# Minibinder substitutions at the surface of an RloB-like protein

The target is an RloB-like protein from Bacteroidota, possibly a single domain of it. Its site comprises a helical face from Glu97 to Lys109, a strand at Ile115–Ile117, a loop from Asp190 to Gln194, and nearby residues including Phe205. All structures and binding effects described here are computed predictions, not measurements.

Target sequence: MRQSNKRLSPKPLRFAFVVDGECEVWYLQMLKRNERKLGITLSPQIPQKTKLEDQYNKVIELSEDYDKVFWIIDLDVVNNETLLAEKGTQTPLQKLERYYNAIVKKNAKSKESSIIIIINNPCLEFWFLLHFESTAKYFTDCNKAIDRLKKHLPNFDKTQKYFTAQGNDIYLRLKPHLKSAIDNAKKLGDFDFQNPRAGMAQMQFFFELSGIDYENVKF

Starting binder, 67 residues: SIDVDALTDAEIRRLVALGIVLDGDATPEEARALMTPENVARVRNDPALKSQMRQFIRNMLRRLAAQ

Structure prediction before any mutation:
Amino acid sequence: MRQSNKRLSPKPLRFAFVVDGECEVWYLQMLKRNERKLGITLSPQIPQKTKLEDQYNKVIELSEDYDKVFWIIDLDVVNNETLLAEKGTQTPLQKLERYYNAIVKKNAKSKESSIIIIINNPCLEFWFLLHFESTAKYFTDCNKAIDRLKKHLPNFDKTQKYFTAQGNDIYLRLKPHLKSAIDNAKKLGDFDFQNPRAGMAQMQFFFELSGIDYENVKF
Amino acid sequence: SIDVDALTDAEIRRLVALGIVLDGDATPEEARALMTPENVARVRNDPALKSQMRQFIRNMLRRLAAQ
Repeated sequence: MRQSNKRLSPKPLRFAFVVDGECEVWYLQMLKRNERKLGITLSPQIPQKTKLEDQYNKVIELSEDYDKVFWIIDLDVVNNETLLAEKGTQTPLQKLERYYNAIVKKNAKSKESSIIIIINNPCLEFWFLLHFESTAKYFTDCNKAIDRLKKHLPNFDKTQKYFTAQGNDIYLRLKPHLKSAIDNAKKLGDFDFQNPRAGMAQMQFFFELSGIDYENVKF
Repeated sequence: SIDVDALTDAEIRRLVALGIVLDGDATPEEARALMTPENVARVRNDPALKSQMRQFIRNMLRRLAAQ
């Protein structure tokens, strides 16, 4: 029976995440497992279809029910689809910029919820790399970023087994370096749609709102 | 680069309203009503929302310069 805090506590914030891959889900699940005292409900979601437009539509839908909706984007997918786009059509990168602007307008109309876009270029593993290195290096694809990451995590593997290992999951492995990762990501500044070939991670936008104490993590 | 903290509330409201009007989403009067003082405060207090606002303003200025 829970009764003592009902009248005195605000309702916990609810965060949704729209992601396009299982690695993001596993990472967020391990974060939730290891940060059990968060006052925030985390709901990672993969849309039924993973095209950029489907992700955008899901972000808009969830914004009606959550306090924050984080849209986590692996930019290598957008960049690859832009290279393959038919001449004379709007490229996926141009579509992303349009969705970005629409989201700013949506947030301006909202009283209570906010949609936050998190770009990782090329992919989530660049955010992992920033735990160990301060770099703006552009990797043309995620595998090259992973090859660099393996210098710090030699057994890294994009599998559920590696990400969710008991006592040594991906979040727990990275947590001692979380402050460094946040500082390194902040140094990269804003994403620039006119110059998209630069390393980028924006996961600090979540951590700054999360209530996680990353300033006092000890080795 | 754009420093949102150097802009007044009135300037932020005007820039957002201009972008909405340029997109054909509202009249100038309707657009001005959307960016309340509460919404401006939310932008100023959230690094992610500030980054998104900088991107919005940058995009709008680029579009205007191309006309």

Each mutant is made from and compared with the template, the best design up to that point. Substitutions are always in the binder.

## Contacts around target Lys105 and Asp190

It seems from the model that D25E/R54E binds much less strongly than the template. Binder Glu25 keeps the salt bridge to target Lys105, but Glu54 loses the one Arg54 makes with target Asp190. Placing an acid near that aspartate probably causes repulsion. The binder's polar links to target Glu97 and Asn101 also disappear.

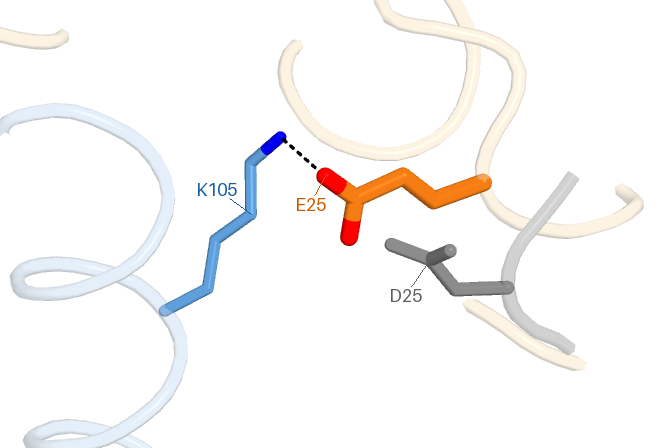
D25E beside target Lys105, with the old side chain gray, the new one orange and target residues blue. The close-ups each come from a single predicted structure, whose polar contacts are dashed; the text goes by what most predictions agree on, which may be fewer bonds.

The model says I20V/D25P/R58K weakens the interface. Binder Val20 still rests against target Lys105, but Pro25 cannot form a salt bridge with it, and Lys58 loses the bridge to target Asp190. Either loss could contribute.

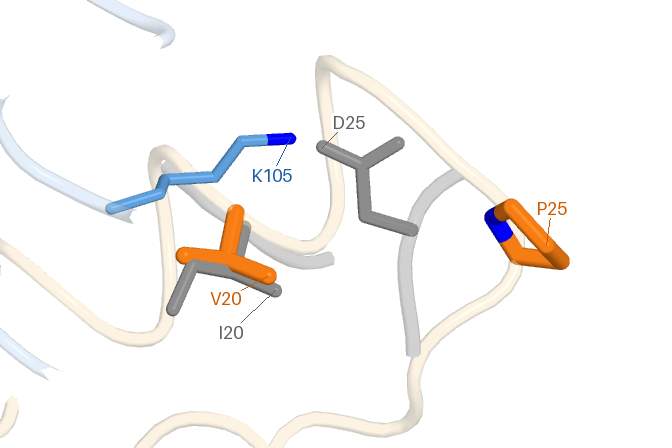
I20V and D25P near target Lys105.

D23E/R58K yields a binder predicted to grip the target less firmly. Binder Glu23 preserves the salt bridge to target Lys105, whereas Lys58 only grazes target Asp190. Positive charge alone appears insufficient at position 58, perhaps because lysine lacks arginine's reach and broad hydrogen-bonding head.

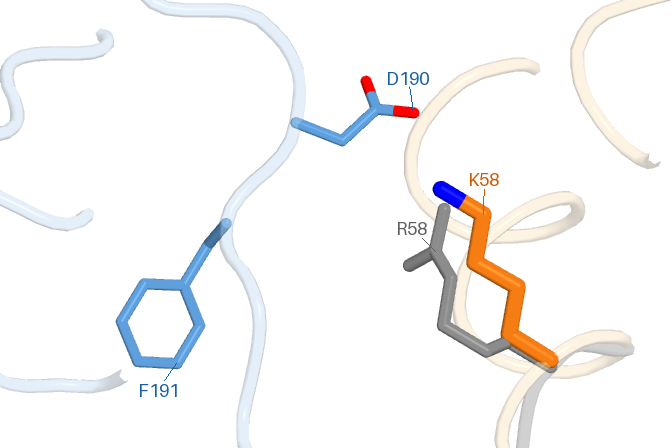
R58K with target Asp190 and Phe191.

Relative to the template, L49Q/R58Y seems in the model to strongly disfavor complex formation. Binder Gln49 improves on leucine's glancing contacts, lying against target Asn107 and hydrogen bonding to Ser114. However, Tyr58 gives up the salt bridge to target Asp190, and binder Asn59 loses its hydrogen bond to target Asn101. These losses plausibly outweigh the gains.

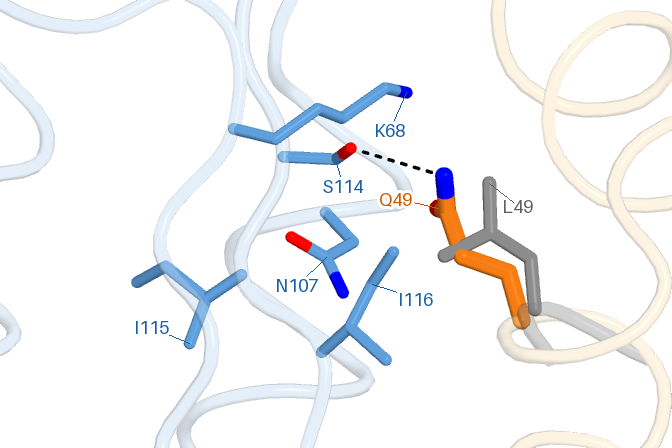
L49Q among target Asn107, Ser114, Ile115 and Ile116.

## Helix 1 and the N-terminal loop

Given L18A/I20L, the mutant is expected to surpass the template in binding. Binder Leu20 contacts target Lys109 as well as Lys105, where isoleucine reaches only Lys105. Leucine branches farther from the backbone, which may suit the hydrocarbon stems of these lysines. Position 18 has no stable target contact before or after, though an indirect effect is possible. Both substitutions enter the template.

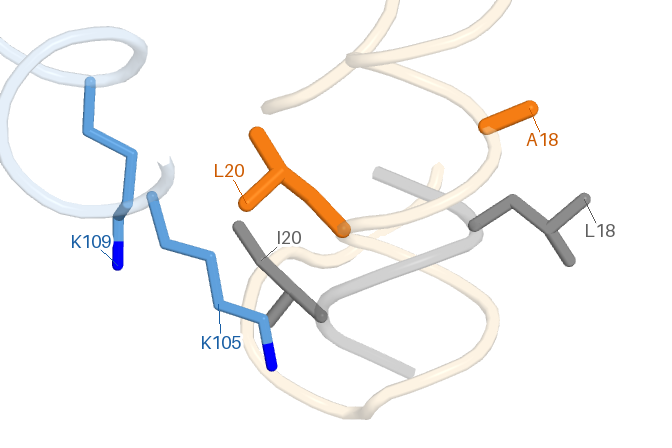
I20L and L18A, shown with target Lys105 and Lys109.

V16Y/R62F appears in the model to bind far less strongly than this new template. Binder Tyr16 fills more space than valine, meeting target Val104 and Ala108 and hydrogen bonding to the Val104 backbone, but Leu20 loses contact with target Lys109. Binder Phe62 stays against target Gln194 yet forfeits arginine's salt bridge to Glu97. Crowding and the missing charge may both matter.

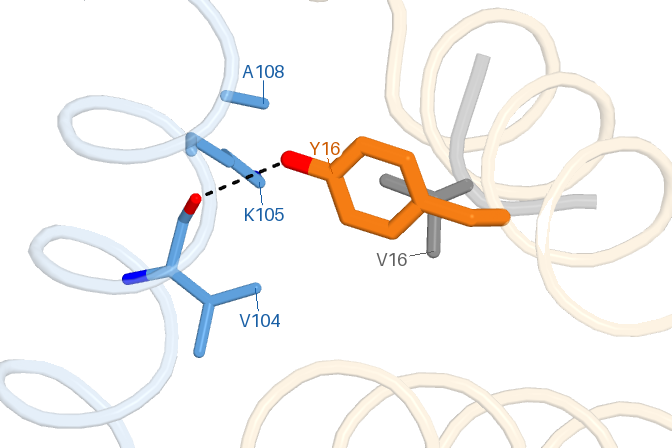
V16Y with target Val104, Lys105 and Ala108.

According to the model, D5Q/R13M/R14E strengthens the interface. Binder Asp5 sits close to the like-charged target Asp190, and neutral Gln5 replaces that repulsion with a hydrogen bond. Binder Met13 loses arginine's hydrogen bond to the target Ala108 backbone, while position 14 remains without stable contact. Binder Gln52, Gln55 and Arg58 gain hydrogen bonds to the target backbone at Ile117, Asp192 and Phe191, respectively. Relief of repulsion is a likely explanation, although D5Q is not tested alone. All three substitutions are carried forward.

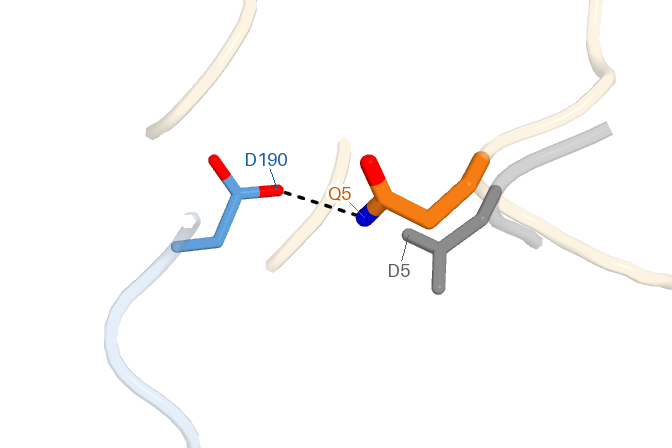
D5Q beside target Asp190.

L20E/D46Q produces a binder with a looser predicted grip than the updated template. Binder Glu20 still touches target Lys105 and Lys109 and adds a salt bridge to the latter. Position 46 merely shifts a marginal contact from target Ser113 to Ser114. The contacts do not readily explain the decline, though shielding a carboxylate from water may carry a cost.

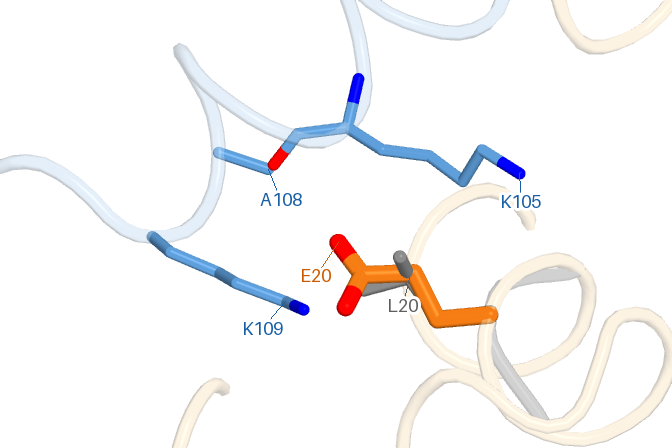
L20E with target Lys105, Ala108 and Lys109.

## Helices 3 and 4 along the target's strand and loops

Compared with the template, R42Y/Q52E/R58Q is predicted to make complex formation much less favorable. Binder Tyr42 trades hydrogen bonds with the target backbone at Asn107 and Ser110 for one to Ser114. Binder Glu52 retains glutamine's contacts with target Tyr100 and Ile117 and adds a hydrogen bond to Asn107. Binder Gln58 loses both the salt bridge to target Asp190 and the bond to the Phe191 backbone, again suggesting that arginine matters here.

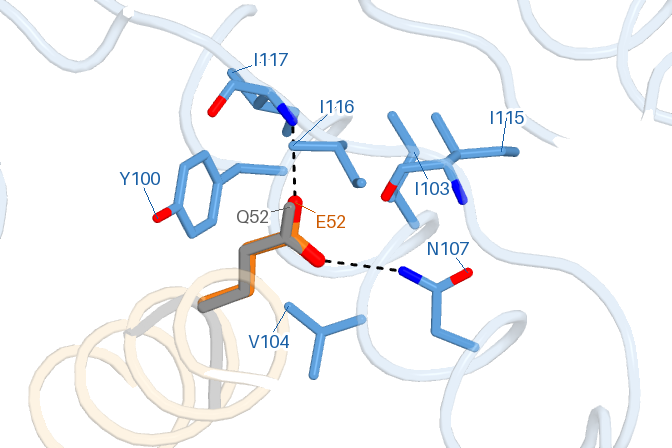
Q52E among target Tyr100, Asn107 and Ile117.

With D23N/Q52K, binding is expected to fall well short of the template's. Neutral binder Asn23 loses the salt bridge to target Lys105. Binder Lys52 lies against target Tyr100 and Ile117 but no longer hydrogen bonds to the Ile117 backbone, probably leaving a charge poorly satisfied in greasy surroundings.

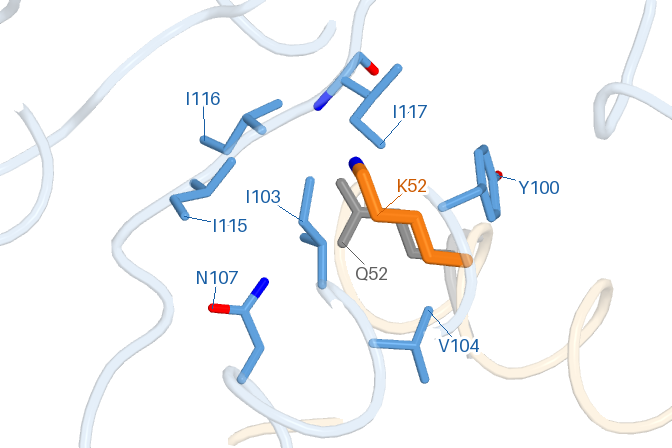
Q52K among target Tyr100, Val104 and Ile117.

The R54Q/R58Q/R62K mutant looks, in prediction, much weaker than the template. Both new binder glutamines only brush target Asp190, where the arginines form salt bridges. Binder Lys62 pairs with target Asp192 instead of Glu97. That new bridge apparently cannot make up for the reduced positive charge facing this acidic patch.

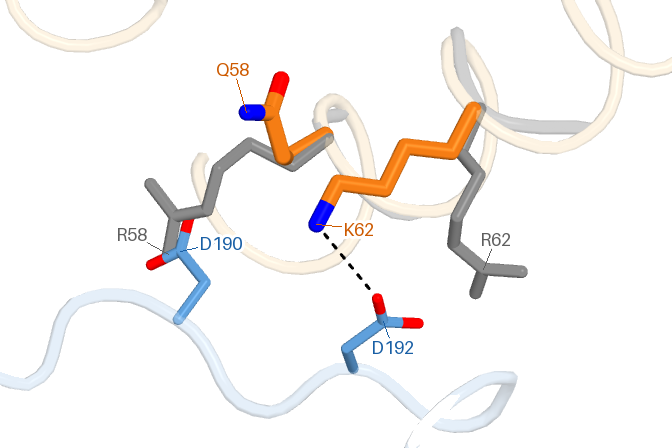
R62K and R58Q near target Asp190 and Asp192, with the old binder laid onto the new pose.

The model indicates that R42D/L49Y leaves interface strength about the same. Binder Asp42 exchanges arginine's hydrogen bonds to the target backbone for a salt bridge with target Arg2. Binder Tyr49 settles against target Asn107 and Ser113, which leucine scarcely reaches. Gains and losses may cancel, and the template stays unchanged.

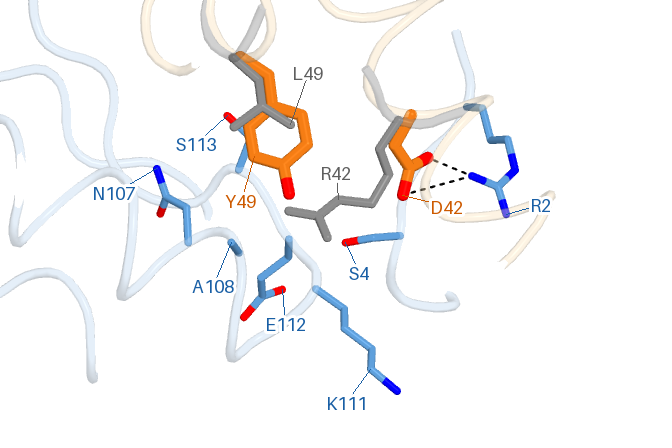
R42D and L49Y with target Arg2, Asn107 and Ser113.

## The target's helical face and adjoining strand

D25W/M53L gives a binder predicted to hold the target less firmly. Binder Trp25 gives up the salt bridge to target Lys105 and lies over Arg98, Asn101 and Ala102, while Leu53 loses methionine's contact with target Ala108. The binder shifts position, and its Ser51 and Arg54 lose their bonds to target Asp190. The added bulk may thus disturb distant parts of the interface.

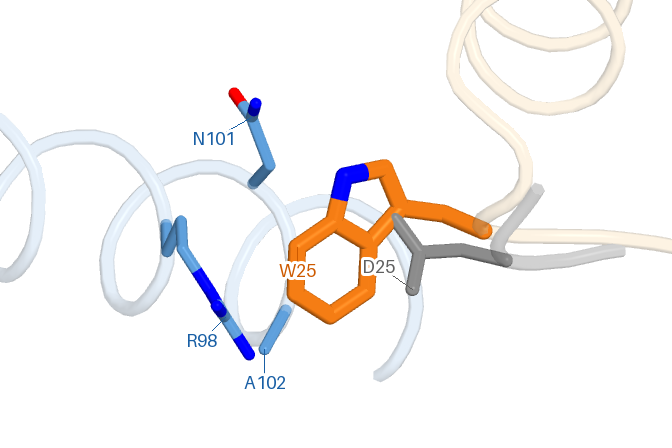
D25W with target Arg98, Asn101 and Ala102, with the old binder laid onto the new pose.

Relative to the template, D23E/L49V/Q52E is computed to disfavor complex formation markedly. Binder Glu23 keeps its bridge to target Lys105, Val49 remains marginal, and Glu52 again keeps its contacts while adding a hydrogen bond to target Asn107. The contacts offer no clear explanation, although partly burying a charge at position 52 would fit every mutant tried there.

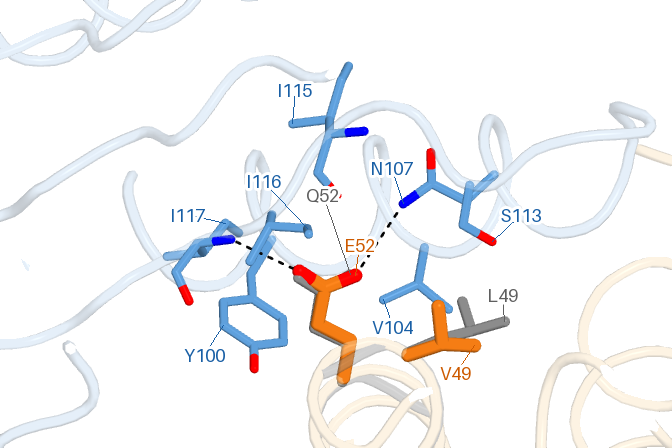
Q52E and L49V with target Tyr100, Asn107, Ser113 and Ile117.

Given L20F/R54H/F56M, the mutant is expected to fall far below the template in binding. Binder Phe20 adds contact with target Ala108, but His54 offers target Asp190 a hydrogen bond in place of a salt bridge. Binder Met56 retains only target Val104, whereas the phenylalanine ring also covers Asn101 and Lys105. The binder's hydrogen bonds to the target backbone at Ile117, Phe191 and Asp192 vanish too, so the cause may be spread across the interface.

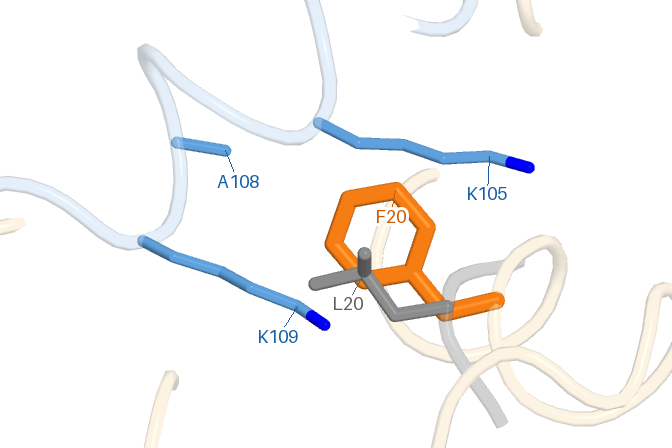
L20F with target Lys105, Ala108 and Lys109.

## The complete interface

The best design carries D5Q/R13M/R14E/L18A/I20L. It is predicted to bind far better than the starting binder, with a confidently modelled interface.

Final binder: SIDVQALTDAEIMELVAAGLVLDGDATPEEARALMTPENVARVRNDPALKSQMRQFIRNMLRRLAAQ

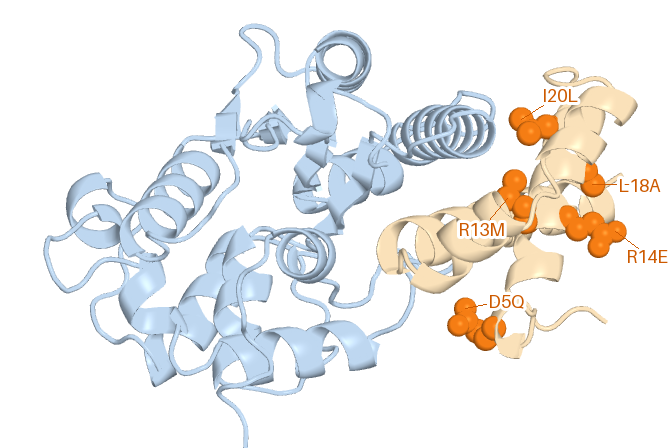
The final complex, with the target pale blue, the binder pale orange and side chains that differ from the start as orange spheres.

Because substitutions are tested in groups, the preferences at single positions are inferences. The predictions favor a binder that matches the target's opposite charges. Arginines at binder positions 54 and 58 pair with target Asp190, and another at 62 pairs with Glu97, while neutral glutamine suits position 5 beside Asp190. Aspartates at binder positions 23 and 25 engage target Lys105, with leucine at 20 lying across Lys105 and Lys109.

Between these regions, the predictions favor binder Phe56 over target Val104, and the neutral amides of binder Gln52 and Gln55, which rest against target Tyr100 and hydrogen bond to the target backbone. Binder positions 42 and 49 appear more tolerant, at least when changed together to aspartate and tyrosine.

The predictions argue against acids near target Asp190, replacing binder Arg54, Arg58 or Arg62, either charge at position 52, and bulky aromatics at 16, 20 or 25. Added contacts generally fail to help when established salt bridges are lost alongside them.